# Nanobody contacts with an XRE-family regulator

## The starting interface

The starting design was a 119-residue nanobody (VHH), modelled against an XRE-family transcriptional regulator from Euryarchaeota, or possibly one domain of it. All structures here were computed, and the verdicts came from predicted interface scores, not measured affinities. Numbering runs sequentially along each chain, without an antibody scheme.

Target: MGLKSPCEEVALKVLPMIRGELARELVERGLSKKEVAEILGVTVAAISQYTKGKRGVLKDERIRENIKDLAEEIVSGKIKGDDLSRKICEICGMIRKNAEQS

Starting design: QVQLVESGGGLVQAGGSLRLSCAASGYTYILGPTGWYRQAPGKERELVAGISREGDNTYYADSVKGRFTISRDNAKNTVYLQMNSLKPEDTAVYYCAALRLGGGFSHYWGQGTQVTVSS

Predicted structure:
């Protein structure tokens, strides 16, 4: 296990939450779980868990709205796959900043 | 290398029906989900209905639920939008768009078809 830095702890907890909320938004917009898994680089089993609402409940409404906006950008073609990781990192940074304030 | 062509638009009285078609040609194997968007004058383009490549998942905007039905016929590489109980607020240019999956996913768009619903 070893010691976790604050950055490693946020990444371990936060990325699945972001991926889960994003997966839920994409499925709600008509993508299959297989298509979402391909976009997010995760398994179909993980998508099935995320879309059942077990994870991905983020408390900050601003962060949830940013994830909704990202899902719309993906579906409408405003974002390319190379930029997706960067956008996710930006959202992760917002969550980390909020956690440091609490 | 992919072309999308919409058809089926026109003028119809309120309460009427229209069926839009979105035919894909070229390297259609790379296409994933397909959606119908609409844009009325002075408004932003909005997603109206979407369907996954296999047809096993669909989406409808709240404003069209119960009135519009999206479907696909993969043998013909065509996605349909059946529009029933049309209202004047459904007046818009309707576009189909298909998302390319893999690599750098991008969209292919048709040129649009006008739907006008008169009262």
């Amino acid at each position: 296990m070893g010691l976790k830095s604050p950055c490693e702890e946020v990444a371990l907890k936060v990325l699945p939450m972001i991926r889960g909320e994003l997966a839920r938004e994409l499925v709600e917009r008509g993508l299959s779980k297989k298509e979402v898994a391909e976009i997010l680089g995760v398994t179909v089993a993980a998508i099935s868990q995320y879309t059942k609402g077990k994870r991905g409940v983020l408390k900050d409404e601003r962060i949830r709205e940013n994830i909704k906006d990202l899902a719309e950008e993906i579906v409408s073609g405003k974002i390319k796959g190379d930029d997706l990781s960067r956008k996710i990192c930006e959202i992760c940074g917002m969550i980390r900043k909020n956690a440091e304030q609490s | 290398q992919v072309q999308l062509v919409e058809s089926g638009g026109g003028l119809v009285q309120a309460g009427g029906s229209l069926r839009l078609s979105c035919a894909a040609s070229g390297y259609t194997y790379i296409l994933g989900p397909t959606g119908w968007y609409r844009q009325a004058p002075g408004k932003e383009r909005e997603l109206v209905a979407g369907i996954s490549r296999e047809g096993d998942n669909t989406y409808y905007a709240d404003s069209v639920k119960g009135r519009f039905t999206i479907s696909r016929d993969n043998a013909k590489n065509t996605v349909y939008l059946q529009m029933n109980s049309l209202k004047p607020e459904d007046t818009a240019v309707y576009y189909c768009a298909a998302l390319r999956l893999g690599g750098g996913f991008s969209h292919y768009w048709g040129q649009g078809t006008q739907v006008t619903v008169s009262s």

The binder's CDR2 lay along the target's G30–S32 loop, with hydrogen bonds from S52 and N57. Binder P33, R53 and L101 met the adjoining helix, which carries target E35, E38 and I39. Binder Y37, F105 and H107 reached a second patch, running from target I74 to G81.

## The CDR3 tip and CDR2 flank

Round 1 tried G102->Y in CDR3, where the glycine only grazed target E38. Predicted affinity was lower, and the swap was dropped. The variant could not be placed reliably, but the loop may need glycine's flexibility or lack room for a side chain.

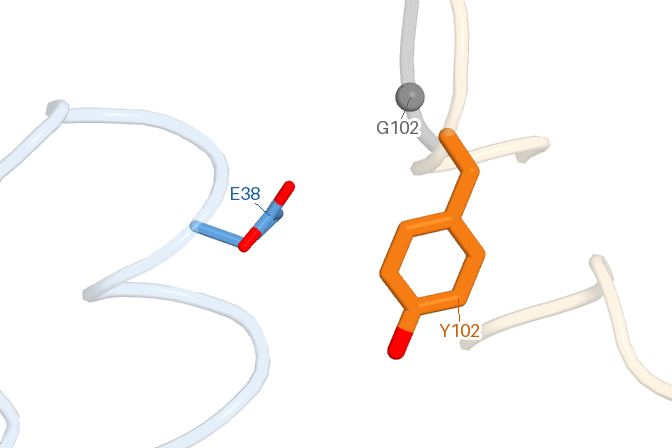
G102->Y beside target E38, with the old side chain gray, the new one orange and target residues blue, as in all the close-ups. The close-ups each come from a single predicted structure, whose polar contacts are dashed; the text follows the consensus of the predictions, so the two can differ.

Round 2 made N57->Y in CDR2. The asparagine had hydrogen-bonded to the backbone of target V27 and L31 and rested against G30 and L31. The swap was predicted to be harmful and was not kept. No dependable binding mode emerged; an aromatic ring may fit poorly so close to the target's main chain.

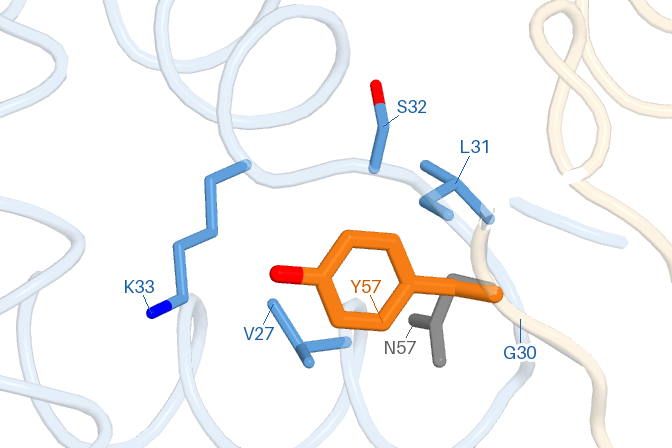
N57->Y overlaid on the earlier pose, near target V27 and G30–K33.

## CDR3 against the target's helices

Round 3 combined G103->R/F105->Y. Binder G103 had no lasting contact, while F105 lay against target I74, I79, K80 and G81. The predicted effect was positive, and this became the best design so far. Y105 stayed against I74 and I79 and added a hydrogen bond to the I74 backbone, while R103 found no regular partner. A ring with a hydroxyl plausibly suits this mix of nonpolar side chains and accessible backbone, though neither swap was tested alone.

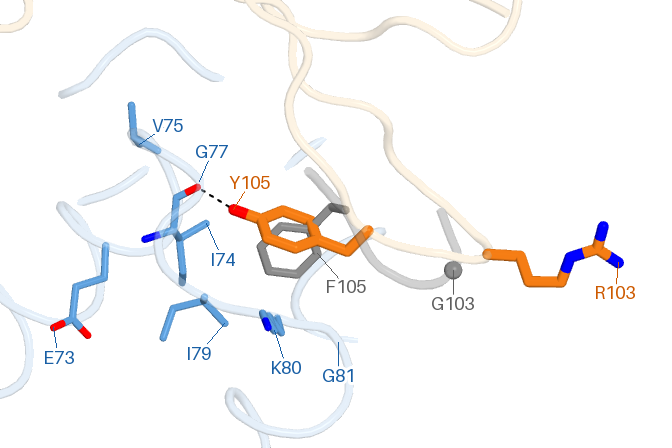
G103->R/F105->Y, with target residues including I74, V75, G77 and I79.

In round 4, L101->A shortened a binder leucine that had nestled against target E35, E38 and I39. This was expected to reduce affinity sharply and was discarded. The model was uncertain about placement. Leucine probably covers I39 and the nonpolar stems of the glutamates, which a methyl group cannot do.

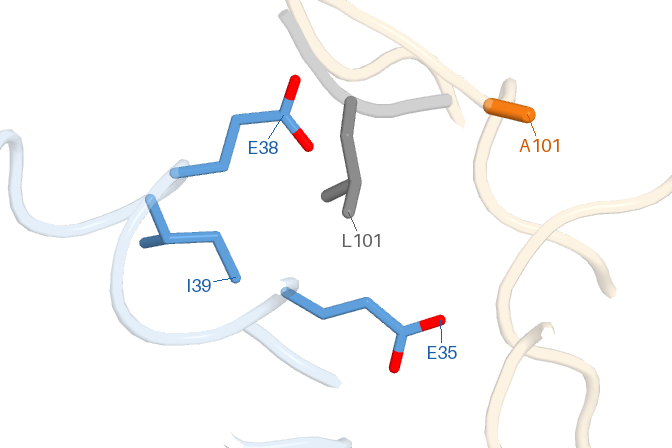
L101->A overlaid on the earlier pose, facing target E35, E38 and I39.

## CDR2 along the G30–S32 loop

Round 5 paired R53->N/N57->W. In the best design so far, binder R53 formed salt bridges with target E35 and E38 and bonded to E35 through its own backbone. N57 touched G30 and retained its hydrogen bonds. The pair was far inferior by the score and was set aside. With no trustworthy pose, either the lost positive charge or the bulky indole could have been responsible.

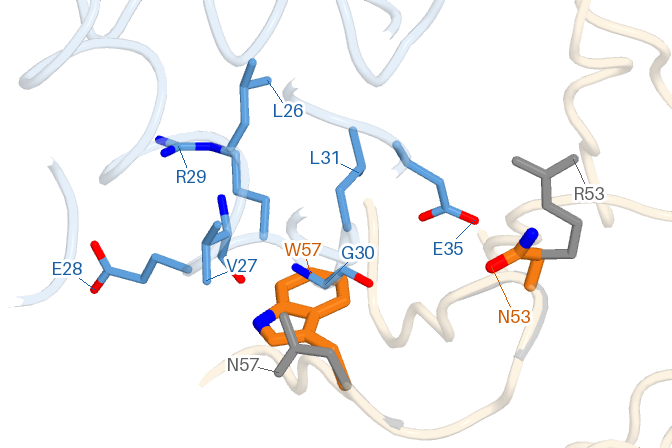
R53->N/N57->W overlaid on the earlier pose, with target L26–L31 and E35.

Round 6 tested N57->L, replacing the amide that bonded to the target's V27 and L31 backbone. Predicted affinity was much lower, so asparagine stayed. The variant had no well-defined placement. Since leucine is close to asparagine in size, bulk alone seems an unlikely cause, and the site may prefer a polar amide.

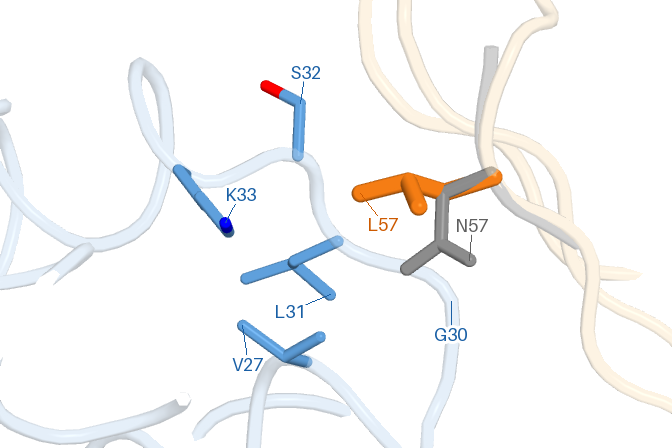
N57->L overlaid on the earlier pose, beside target V27 and G30–K33.

Round 7 introduced S52->N. The binder's serine sat against target S32 and shared a backbone-to-backbone hydrogen bond with G30. The predicted effect was negative, and the swap was dropped. The modelled complex was unreliable, but even a modestly larger side chain might hold the two backbones apart.

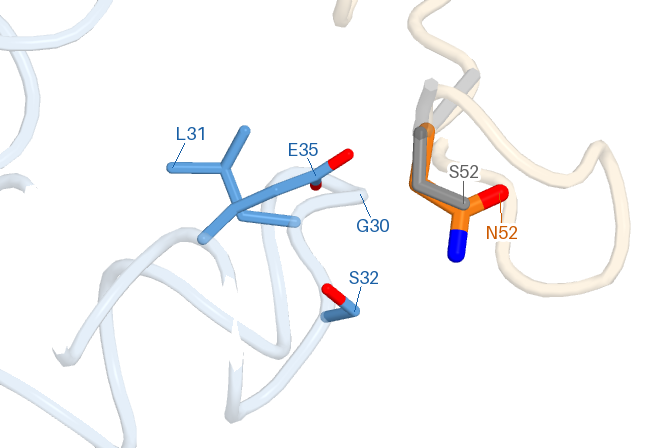
S52->N next to target G30, L31, S32 and E35.

S52->Y, in round 8, put a ring at the same contact with target G30 and S32. It was predicted to be very harmful, and serine was retained. No convincing pose was found. Tyrosine also has a hydroxyl, so serine's small size probably mattered more.

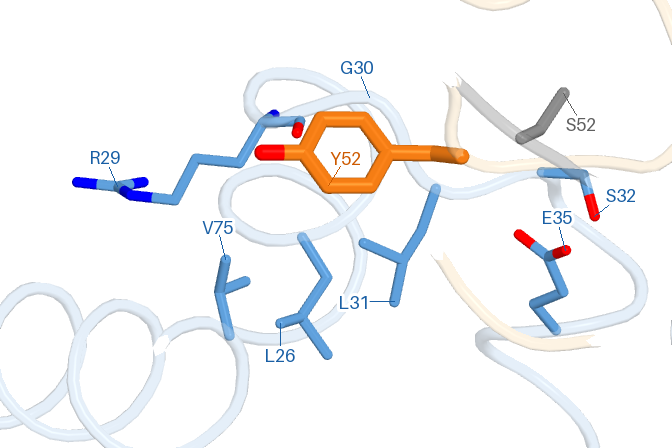
S52->Y overlaid on the earlier pose, among target residues including R29–S32, E35 and V75.

Round 9 made D56->L/T58->S, at binder residues that only brushed target S32 and G30, respectively. The pair was expected to reduce affinity greatly and was not kept. The variant's position was unresolved, and such faint original contacts do not explain the loss. A change in CDR2's shape is one possibility.

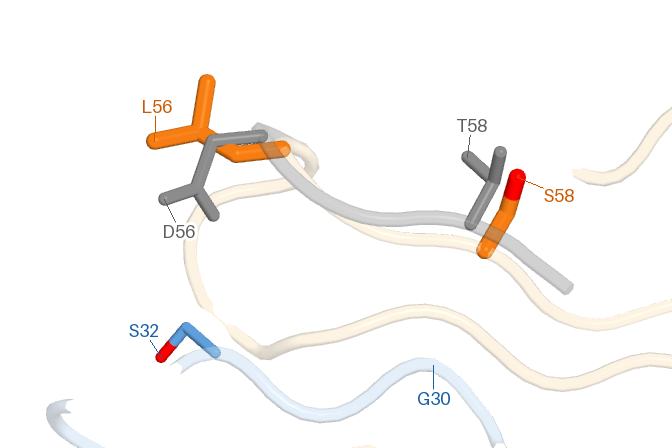
D56->L/T58->S near target G30 and S32.

Round 10 joined S52->Q/Y59->Q, altering both the serine at target G30 and S32 and a tyrosine that leaned on target R29. Predicted affinity fell steeply, and both swaps were abandoned. The model settled on no clear arrangement. Glutamine may have crowded position 52, and losing the ring against R29 may have added to the cost.

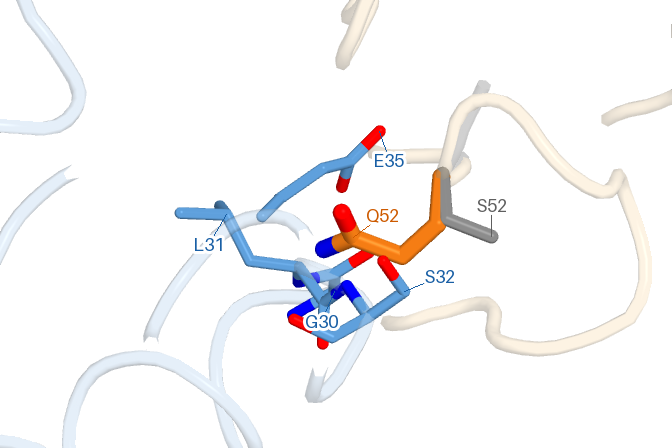
The S52->Q swap overlaid on the earlier pose, with target G30–S32 and E35.

In round 11, S52->I/G102->D changed that serine along with the glycine at the edge of target E38. The result was far inferior by the score and was discarded. It gave no reliable structure, though both swaps are suspect: isoleucine branches close to the backbone, and aspartate would bring negative charge toward a glutamate.

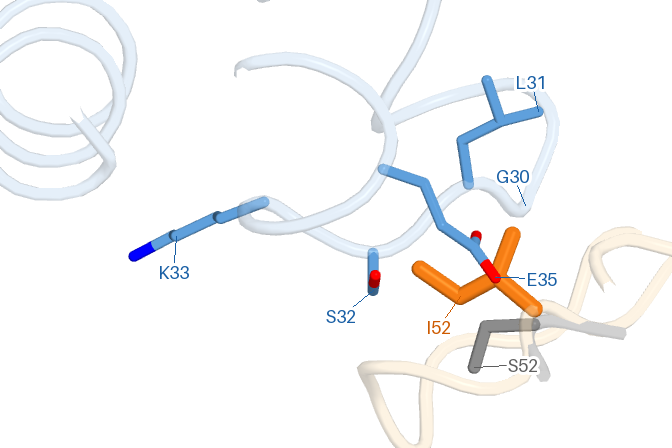
The S52->I swap overlaid on the earlier pose, with target G30–K33 and E35.

## The CDR2 flank, CDR3 base and CDR1

Round 12 combined N57->Q/H107->S. Binder N57 had bonded to the target's V27 and L31 backbone and touched G30, while H107 now rested on target S76 and G77. The predicted effect was strongly positive, making this the best design so far. Q57 lay along G30, L31 and S32 without the old hydrogen bonds, which were evidently dispensable in this combination. S107 touched G77 and bonded to its backbone.

Elsewhere, binder L99 met target V75, Y105 reached G77, and the G102 backbone bonded to E38, while Y37 lost its bond to the V75 backbone. The smaller residue at 107 may have let CDR3 settle closer, with glutamine preserving a slim polar side chain at 57. Their separate contributions remain unknown.

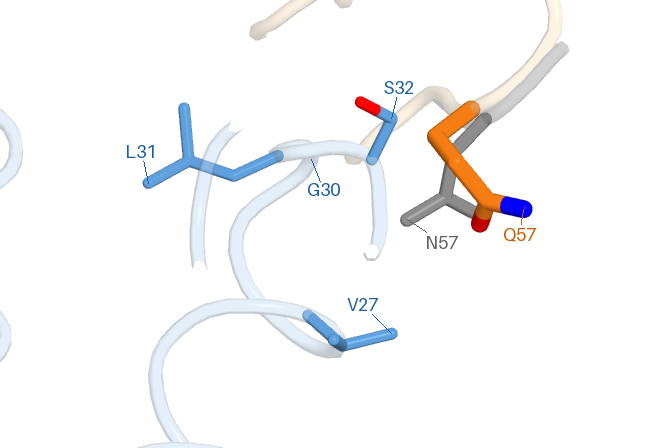
The N57->Q swap alongside target V27, G30, L31 and S32.

Round 13 tried P33->Y in CDR1, where proline had contacted target L31 and E35. The swap was expected to enhance affinity and was carried forward. Y33 lay against G30, L31 and V75 and hydrogen-bonded to the R29 backbone. Its longer side chain apparently bridged the two target patches, with the ring covering nonpolar surface and the hydroxyl finding a polar partner.

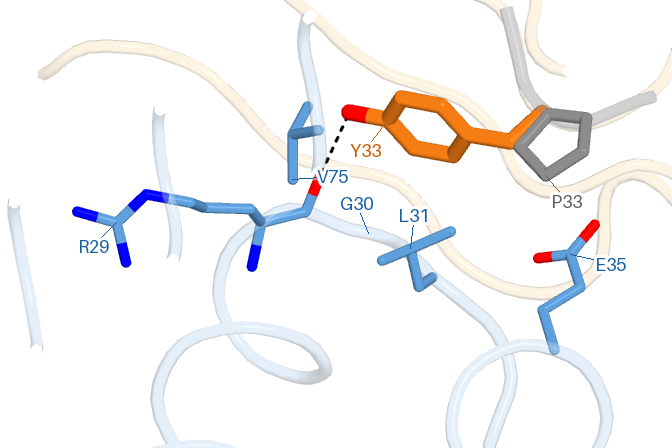
P33->Y with target R29, G30, L31, E35 and V75.

## CDR2 and CDR3 across both patches

Round 14 made S52->N/S107->H. Binder S52 still met target G30 and S32, and S107 lay against G77. Predicted affinity was far lower, so both serines stayed. The variant could not be positioned with confidence. Asparagine at 52 had already been unfavorable alone, so the loss cannot be assigned to the restored histidine.

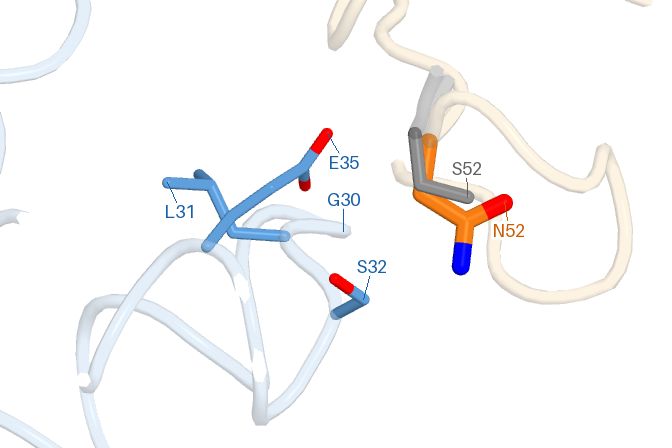
The S52->N swap beside target G30–S32 and E35.

Round 15 tested Y105->R. The binder's tyrosine had contacted target I74, G77 and I79 and bonded to the backbone of I74 and G77. The swap was predicted to be harmful and was dropped. R105 turned to target I39, touching it and bonding to its backbone. Binder Y33 gained a backbone bond to E35, and binder E54 bonded to S32 but came near the like-charged E35. Meanwhile, binder L99 left V75, G102 lost its bond to E38, and W109 lost one to the S76 backbone. The ring probably helped anchor CDR3 on the I74–I79 patch.

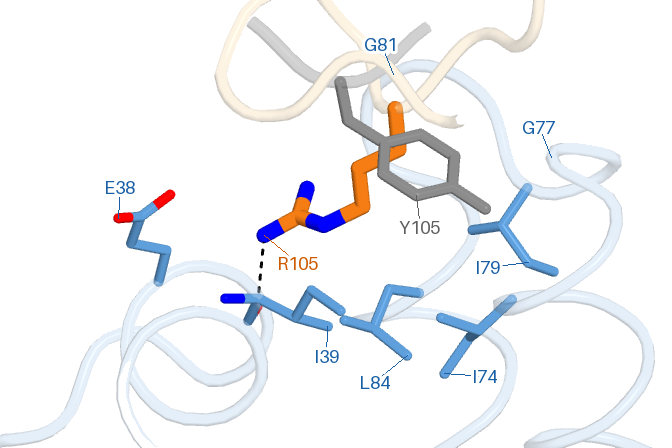
Y105->R with target residues including E38, I39, I74, G77 and I79.

Round 16 paired S52->L/L101->R, replacing the serine at target G30 and S32 and the leucine against E35, E38 and I39. The predicted effect was strongly negative, and the pair was not kept. No credible pose resulted. Any attraction between arginine and the glutamates apparently failed to offset crowding at 52, lost nonpolar contact at 101, or both.

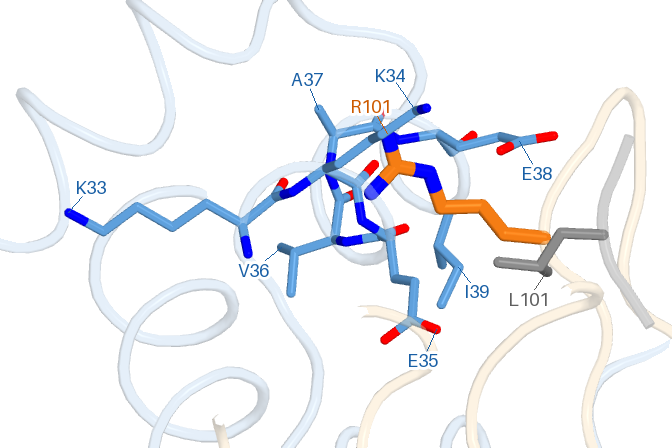
The L101->R swap overlaid on the earlier pose, facing target K33–I39.

## What the target favors

The best design overall came from round 13 and carried P33->Y/N57->Q/G103->R/F105->Y/H107->S. Its predicted affinity was much higher than the starting design's, although confidence in the modelled interface was only moderate.

Final design: QVQLVESGGGLVQAGGSLRLSCAASGYTYILGYTGWYRQAPGKERELVAGISREGDQTYYADSVKGRFTISRDNAKNTVYLQMNSLKPEDTAVYYCAALRLGRGYSSYWGQGTQVTVSS

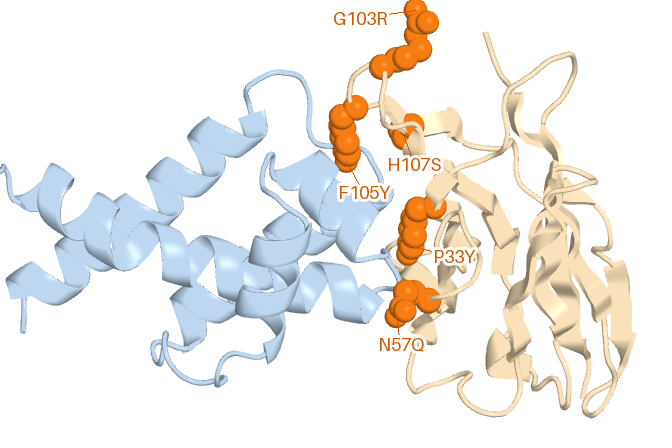
The final complex, with the target pale blue, the binder pale orange and side chains that differ from the start as orange spheres.

Along the target's R29–S32 stretch, the predictions favored a small serine at binder position 52, an amide at 57, and a tyrosine at 33 reaching across to V75. On the E35–I39 helix, they favored leucine at 101 and glycine at 102, despite the acidic surroundings. On the I74–I79 patch, they favored tyrosine at 105 and serine at 107, each introduced with a partner swap. Binder R53, Y59, L99, Y37 and W109 supplied further contacts, though R53 ended near the like-charged target K34.

The predictions argued against enlarging 52 or 102, placing aromatics or leucine at 57, shortening 101, trading the ring at 105 for arginine, or changing D56 and T58 together to leucine and serine. Overall, they favored compact residues where the backbones approach, and tyrosines where nonpolar surface lies beside accessible target backbone.